# Reading the interface of a minibinder for tubulin-specific chaperone A

The target is tubulin-specific chaperone A from Eurotiomycetidae, possibly a single domain of it: MAPRSQLEIATSAVQRLVKEEASYRREAEQQKERIKKLEAQDASTDENRDYMLKQERLALEETERIFPSLKQKIEESIAKLNGLLVEEGKKGAESNVEHINAAKEAIANARVAEREIA

The starting design is a 72-residue minibinder: NQQLDLAIHIVKMLIEKYGRMYRAVYLVHMDDDGDDEEAKEILKEIKAIIKINKAILKVLEELKKELEELEQ

Structure prediction before any mutation:
Amino acid sequence: MAPRSQLEIATSAVQRLVKEEASYRREAEQQKERIKKLEAQDASTDENRDYMLKQERLALEETERIFPSLKQKIEESIAKLNGLLVEEGKKGAESNVEHINAAKEAIANARVAEREIA
Amino acid sequence: NQQLDLAIHIVKMLIEKYGRMYRAVYLVHMDDDGDDEEAKEILKEIKAIIKINKAILKVLEELKKELEELEQ
Repeated sequence: MAPRSQLEIATSAVQRLVKEEASYRREAEQQKERIKKLEAQDASTDENRDYMLKQERLALEETERIFPSLKQKIEESIAKLNGLLVEEGKKGAESNVEHINAAKEAIANARVAEREIA
Repeated sequence: NQQLDLAIHIVKMLIEKYGRMYRAVYLVHMDDDGDDEEAKEILKEIKAIIKINKAILKVLEELKKELEELEQ
């Protein structure tokens, strides 16, 4: 129907980055758990244990390499959304309160996600 | 059979790896206007690879089930 505003688009971009952070964090946690299980195994119980441990550690490294880029992208997206919030606020009575509130919530969630990244 | 279990684990790890690759490509190009046709082609290729590996996983899991039934 009506085209999405730049404020709505930027809000969605921030929300997506938060979902991506959660996804990568959960994946890293799952990889660490699988590594713990493999490390606890007696190597005689599965002849492939050392190979699988090596592969899981490489996968964890790949997952963890994403976080610096993701943090930077989150910071850039928050800055863009804040700028659009300022412009929306200048509309006074014509501003869209629902879009403003969604953007503020997205920023709050993104700040939490950013702090989760070491 | 330990070799079948290894094959299943490897295919699961490949699906995970290409899933991470898909999300990474998407993340890099999320600011585009939708004009990056090379990125769209890469994403399509990654999806196809994931689909193929999911089909392989299904076959391997069916084989494992059959072997377990024979071990009764």

The site is mostly helical. It includes the target's acidic E20, E27, E56 and E62, its basic R16, R34, K73 and K80, and nonpolar surface from L17, Y24, Y51, M52, I66 and L70. The binder meets it mainly through its first helix.

Every structure here is a prediction, and every binding outcome is computed from those structures rather than measured. Each trial mutates the best design so far, called the parent, and is compared with it. Mutations always refer to the binder.

## Trial 1

What happens when R23Y puts an aromatic ring late in the first helix?

Result: Computed binding drops sharply, and the parent stays. The binder's R23 lies against target E20 and Y24 and forms salt bridges with E20 and E27. The tyrosine variant cannot be placed reliably, so its contacts are unknown, but a neutral ring is probably a poor substitute for a positive charge beside these acids.

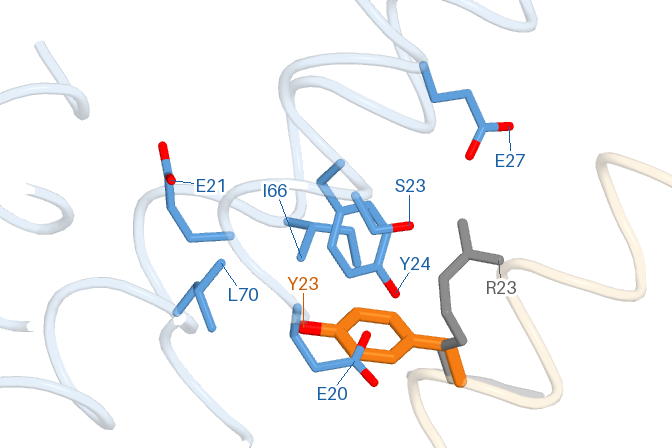
R23Y with the variant laid onto the parent's pose, showing the old side chain in gray, the new one in orange, and target residues including E20, Y24 and E27 in blue. Each close-up shows one of several predicted models, with close polar atoms joined by dashes; the discussion ignores those that don't recur across predictions.

## Trial 2

How does the design fare with L6S and R20M together?

Result: The pair is predicted to weaken binding greatly and is dropped. Near the start of the helix, the binder's L6 nestles against target N48, Y51 and M52. Further along, its R20 rests on target Y24, E27 and T63 and pairs with the charges of E27 and E62. Serine removes nonpolar bulk and methionine removes a charge. No dependable pose emerges, and either mutation could be responsible.

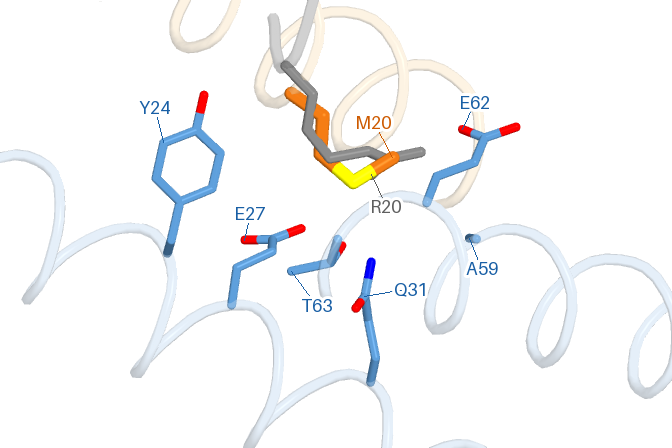
R20M beside target Y24, E27, E62 and T63.

## Trial 3

What does a mid-helix charge reversal, E16K, do?

Result: It is predicted to destabilize the complex severely, so E16 remains. This binder glutamate has mixed surroundings, forming a salt bridge with target R34 while sitting near the like charge of target E27. The variant's placement is uncertain, but the outcome suggests that attraction to R34 outweighs any repulsion from E27.

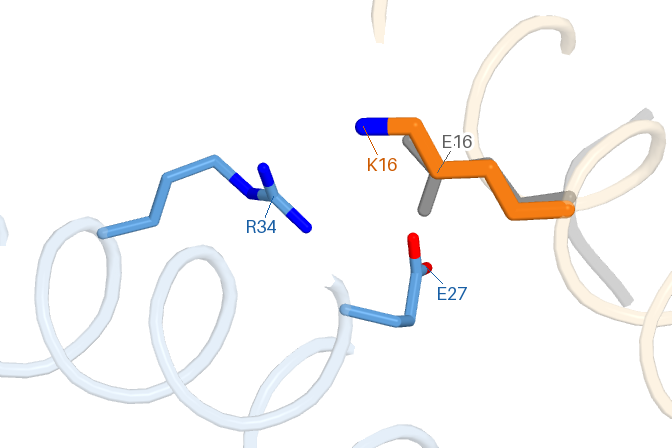
E16K with target E27 and R34.

## Trial 4

How does L6N, near the start of the helix, compare with the parent?

Result: It scores below the parent and is set aside. Asparagine is close to leucine in size but polar, and it probably suits the surface of target Y51 and M52 less well. The prediction settles on no clear arrangement that could confirm this.

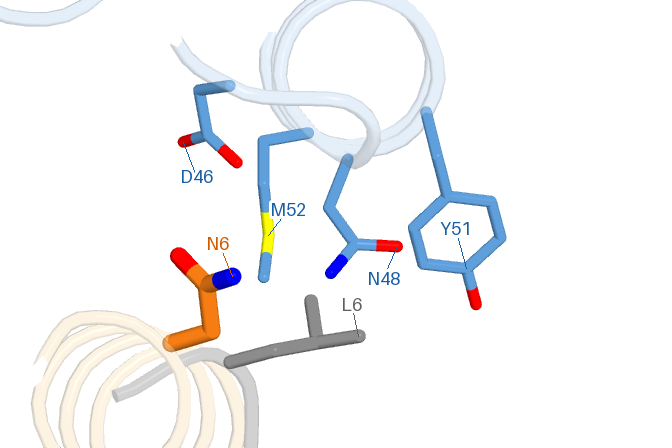
L6N among target D46, N48, Y51 and M52.

## Trial 5

What follows from V28F, at the far end of the helix?

Result: The mutation is predicted to strengthen binding, and the variant becomes the parent. Valine only grazes target K73, whereas phenylalanine reaches I66, S69, L70 and K73. The binder's loop residue D32 also gains a salt bridge with target K80. The larger ring appears to cover a partly nonpolar patch that valine is too short to use.

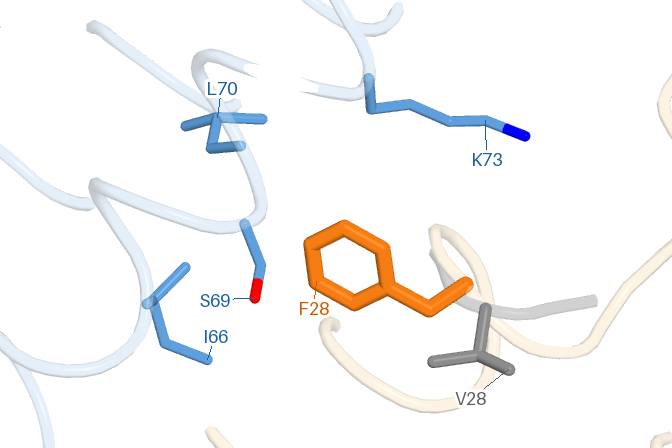
V28F facing target I66, S69, L70 and K73.

## Trial 6

What is the effect of R23A with L27Q, one helical turn apart?

Result: A large loss of affinity is expected, and neither mutation is kept. In the parent, binder R23 bridges to target E20 and E27, while binder L27 leans on E20. Alanine gives up arginine's charge and reach, and glutamine makes a nonpolar position polar. The variant has no trustworthy pose. The loss agrees with R23Y, although the share due to L27Q cannot be separated.

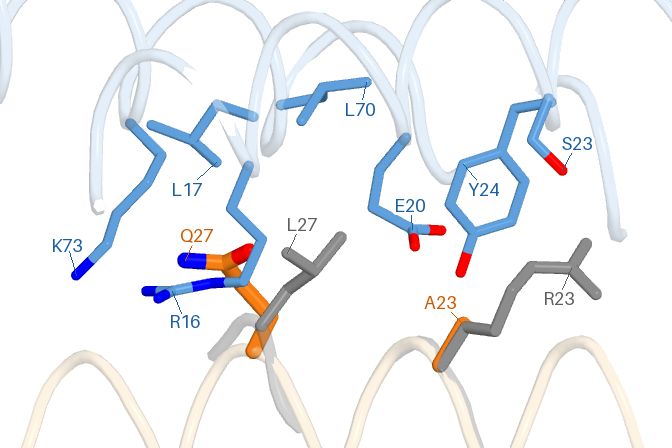
R23A and L27Q, with the variant laid onto the parent's pose, near target L17, E20, Y24 and L70.

## Trial 7

How does the middle of the helix respond to E16H?

Result: This variant scores far below the parent, which is retained. Histidine is mostly neutral and is unlikely to replace glutamate's salt bridge with target R34. That reading also fits E16K, though the model is too unsure of this complex to say what the histidine touches.

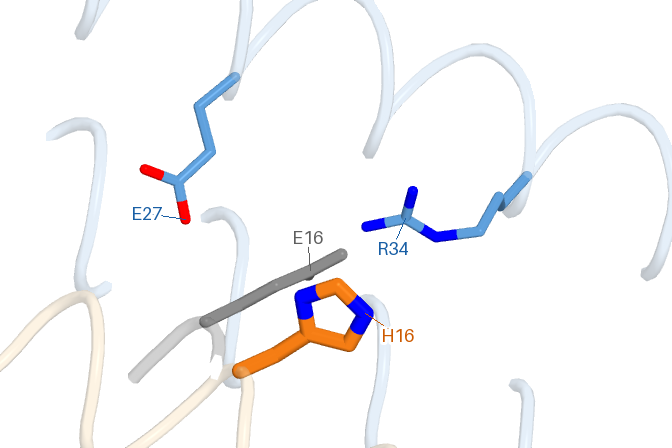
E16H near target E27 and R34.

## Trial 8

What happens when H9M and K17H are combined in the first helix?

Result: Computed binding goes down, so the parent stands. The binder's H9 touches target M52 and hydrogen-bonds to E56, while methionine touches N48 and M52 and leaves E56. At binder position 17, a salt bridge with target E62 becomes a hydrogen bond.

Elsewhere, binder M13 gains contact with target M52, but binder Q2 loses target T45 and D46, and binder F28 loses target I66. Poorer pairing with the target's acids may contribute, but neither mutation is tested alone.

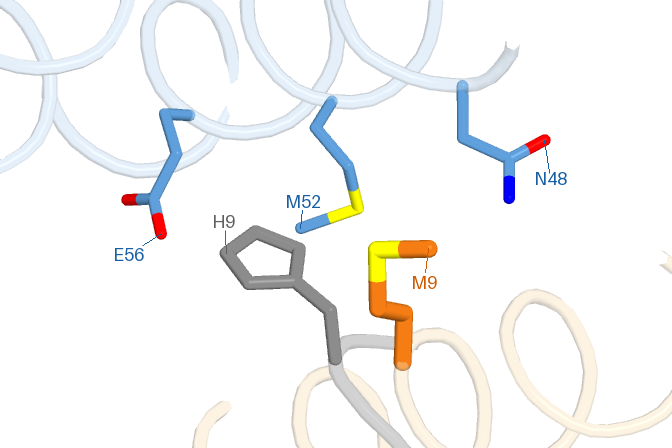
H9M with target N48, M52 and E56.

## Trial 9

Does moving a side-chain branch with L27I, late in the helix, make a difference?

Result: L27I is predicted to stabilize the complex and joins V28F in the parent. Leucine contacts target E20, and isoleucine keeps that contact while adding L17 and L70. Its shape seems to fit these nonpolar neighbours better. The variant comes out ahead even though binder R23 loses its salt bridge with target E20 and binder F28 moves off target K73.

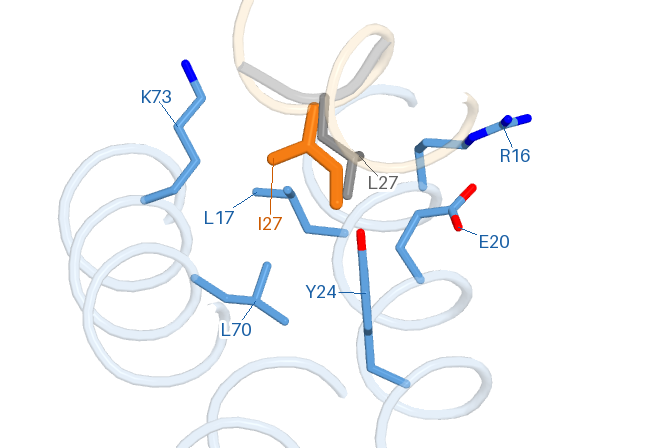
L27I beside target L17, E20, Y24 and L70.

## Trial 10

What comes of Y26R, at the neighbouring helix position?

Result: Computed binding is essentially unchanged, and the parent keeps Y26. Tyrosine lies against target R16, whereas arginine forms a salt bridge with target E20. The interactions may be of similar worth, so a new salt bridge need not be a net gain.

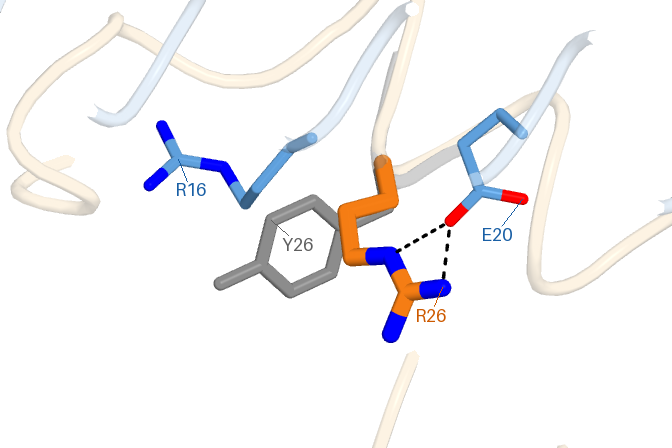
Y26R with target R16 and E20.

## Trial 11

How does R20Y, in the centre of the binding face, affect the complex?

Result: It is expected to reduce affinity greatly and is not adopted. The binder's R20 combines salt bridges to target E27 and E62 with packing against Y24 and T63 and a backbone hydrogen bond to Y24. Tyrosine offers bulk without charge, and the variant finds no convincing placement. The position probably needs a long, positive side chain to span the acids.

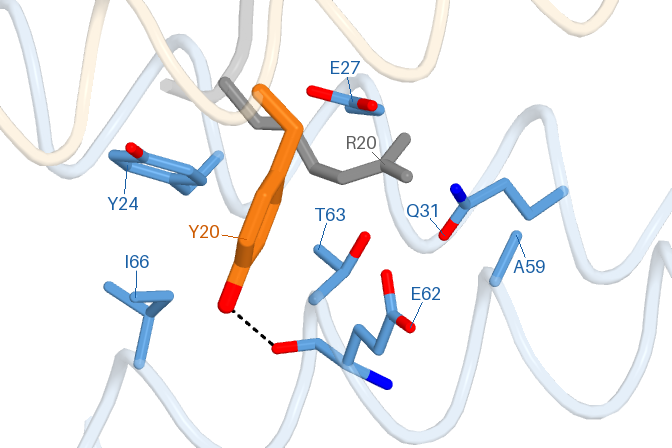
R20Y among target Y24, E27, E62 and T63.

## Trial 12

What does the broad indole ring of R23W do late in the helix?

Result: Predicted binding falls steeply, and R23 stays. In this parent, the arginine runs along target E20, S23 and Y24 and forms a salt bridge with E27. Where tryptophan would sit is unresolved. As with tyrosine, aromatic surface apparently cannot stand in for a flexible, charged side chain.

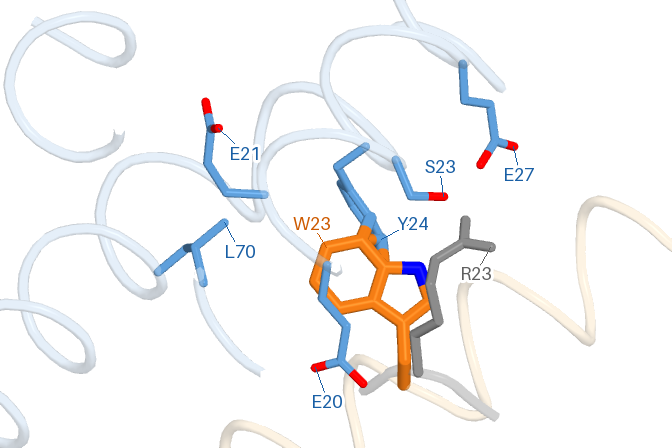
R23W near target E20, S23, Y24 and E27.

## Trial 13

What changes when F28Y adds a hydroxyl to the ring at the helix's end?

Result: The mutation is predicted to weaken binding by a wide margin and is discarded. Phenylalanine rests on target I66 and S69, but tyrosine holds no consistent contact. Binder I27 also loses target L70, and binder D32 loses target A13. The hydroxyl may be hard to fit or to bury here, unsettling the neighbouring contacts too.

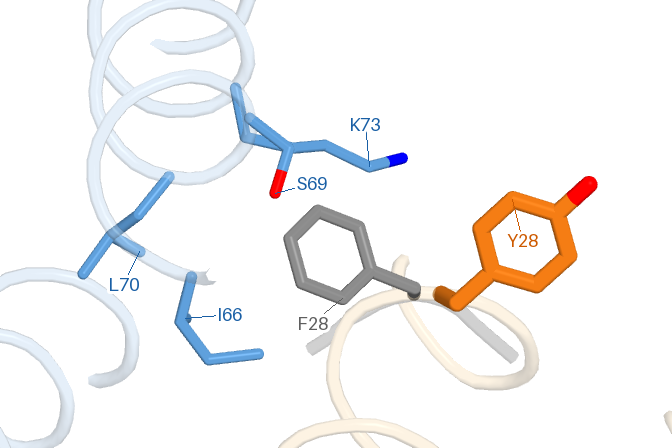
F28Y with target I66, S69, L70 and K73.

## Trial 14

How do E16H and F28L, in the middle and at the end of the helix, behave together?

Result: The combination scores below the parent and goes no further. The binder takes a different pose, in which its H16 hydrogen-bonds to target E62 in place of glutamate's salt bridge with R34. Its L28 makes no lasting contact, whereas phenylalanine touches target I66 and S69. With both mutations present and the pose altered, the loss cannot be assigned to either.

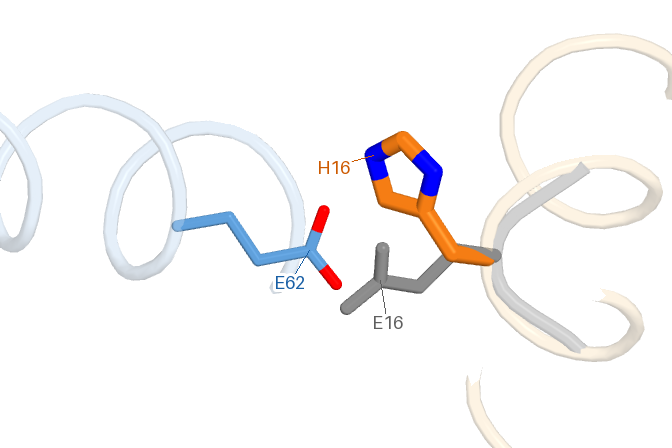
E16H near target E62, with the parent binder laid onto the new pose.

## Trial 15

What happens if F28M exchanges the ring for a flexible nonpolar chain?

Result: F28M is predicted to destabilize the complex, so phenylalanine stays. Methionine gives up target I66 and S69 and only brushes K73. The binder's loop also lets go, with D32 losing target A13 and K80 and D33 losing target I9. Binder R23, Y26 and M30 gain interactions with target E20, R16 and A13, respectively, but these apparently do not compensate. Shape seems to matter here as well as nonpolar character.

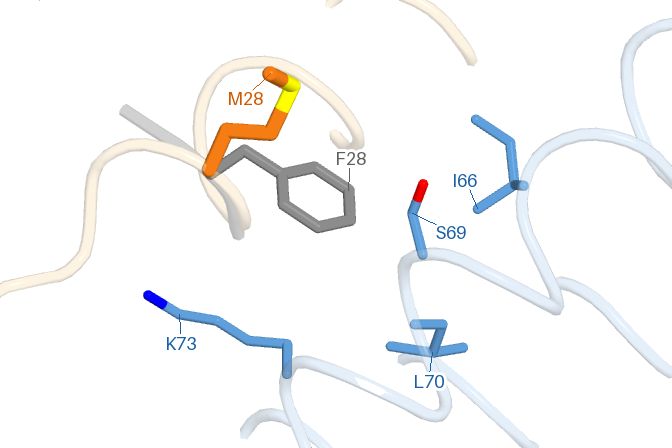
F28M facing target I66, S69, L70 and K73.

## Trial 16

How does E16K fare in a parent that now carries V28F and L27I?

Result: Computed binding declines, and the parent is unchanged. This time the contacts can be read: lysine puts a positive charge near target R34, where glutamate forms a salt bridge. Binder L6 loses target M52, and binder H9 loses its hydrogen bond to target E56. Binder I10 gains contact with target Y51, and binder R23 regains its bridge to target E20. Turning attraction to R34 into repulsion is a plausible cause of the decline.

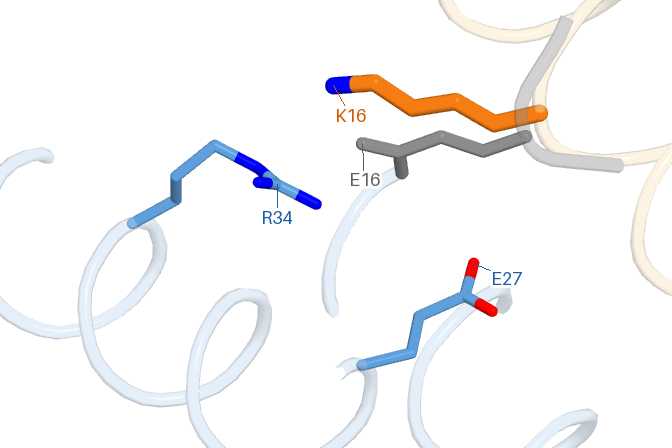
E16K beside target E27 and R34.

## Trial 17

What do H9F and M13L, on successive turns of the helix, do together?

Result: They are expected to enhance affinity, and both enter the parent. The binder's F9 gives up histidine's hydrogen bond to target E56 but lies across M52, Q55 and E56. Its L13 keeps methionine's contact with target Q55 and loses the one with E56. Binder E16 also comes near the like charge of target E56. Broader packing by the ring may outweigh these costs, but the credit belongs to the pair.

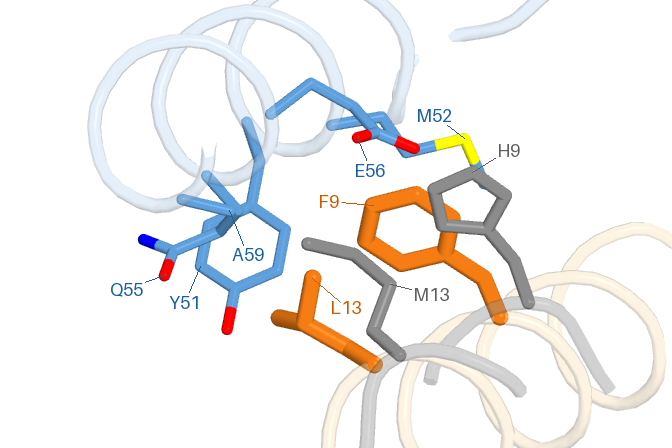
H9F and M13L with target M52, Q55 and E56.

## Trial 18

What is the outcome of the adjacent helix mutations R23T and A24K?

Result: The variant scores far below the parent and is not kept. Threonine touches and hydrogen-bonds to target Y24 but lacks arginine's salt bridge with E27 and its contact with E20. Binder A24 has a backbone hydrogen bond to target Y24, whereas lysine merely skims I66.

Binder R20 also loses its backbone hydrogen bond to target Y24, and binder F28 and D32 lose target I66 and A13. Lost charge at position 23 and crowding at position 24 could both contribute.

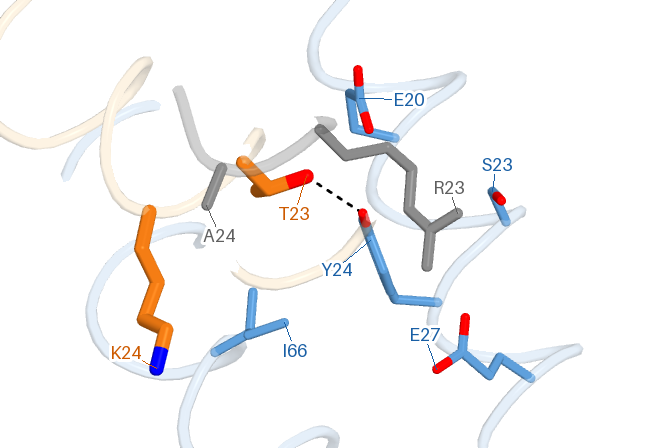
R23T and A24K near target E20, Y24, E27 and I66.

## Which design ranks highest?

The design from trial 17, carrying H9F, M13L, L27I and V28F, scores far above the start, and its interface is predicted with confidence.

Its sequence is: NQQLDLAIFIVKLLIEKYGRMYRAVYIFHMDDDGDDEEAKEILKEIKAIIKINKAILKVLEELKKELEELEQ

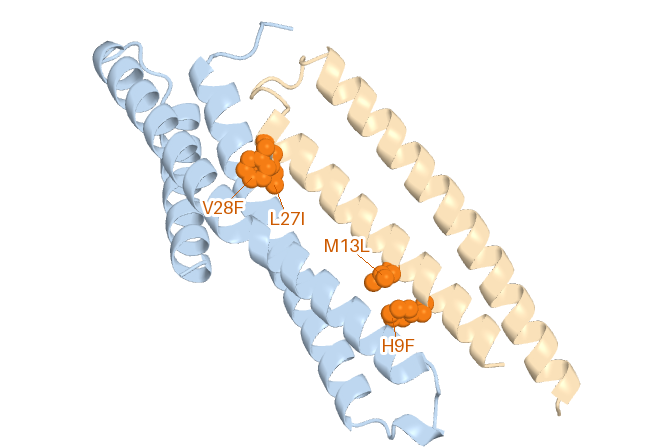
The whole final complex, with the target in pale blue, the binder in pale orange and the side chains that differ from the start as orange spheres.

## What does this target want from a binder?

The predictions favor a helix with a charged centre and nonpolar packing on either side. In the centre, binder R20 pairs with target E27 and E62, binder R23 with target E27, and binder E16 with target R34. Every variant that replaces one of these scores below its parent. Binder K17 adds a salt bridge to target E62, and the small A24 sits by target Y24, although both are varied only alongside other mutations.

Early in the helix, the predictions favor leucine at position 6, against target N48 and Y51, and the combination of F9 and L13, along target M52, Q55 and E56. At the far end, they favor isoleucine at 27, against target L17 and L70, and phenylalanine at 28, against target I66 and S69. Position 26 accepts tyrosine or arginine about equally.

The changes to avoid, by these predictions, are aromatic replacements for the arginines at 20 and 23, lysine or histidine at 16, and a small polar residue at 6. At 28, valine and methionine fall short of phenylalanine, and even the added hydroxyl of tyrosine brings a large loss in computed binding.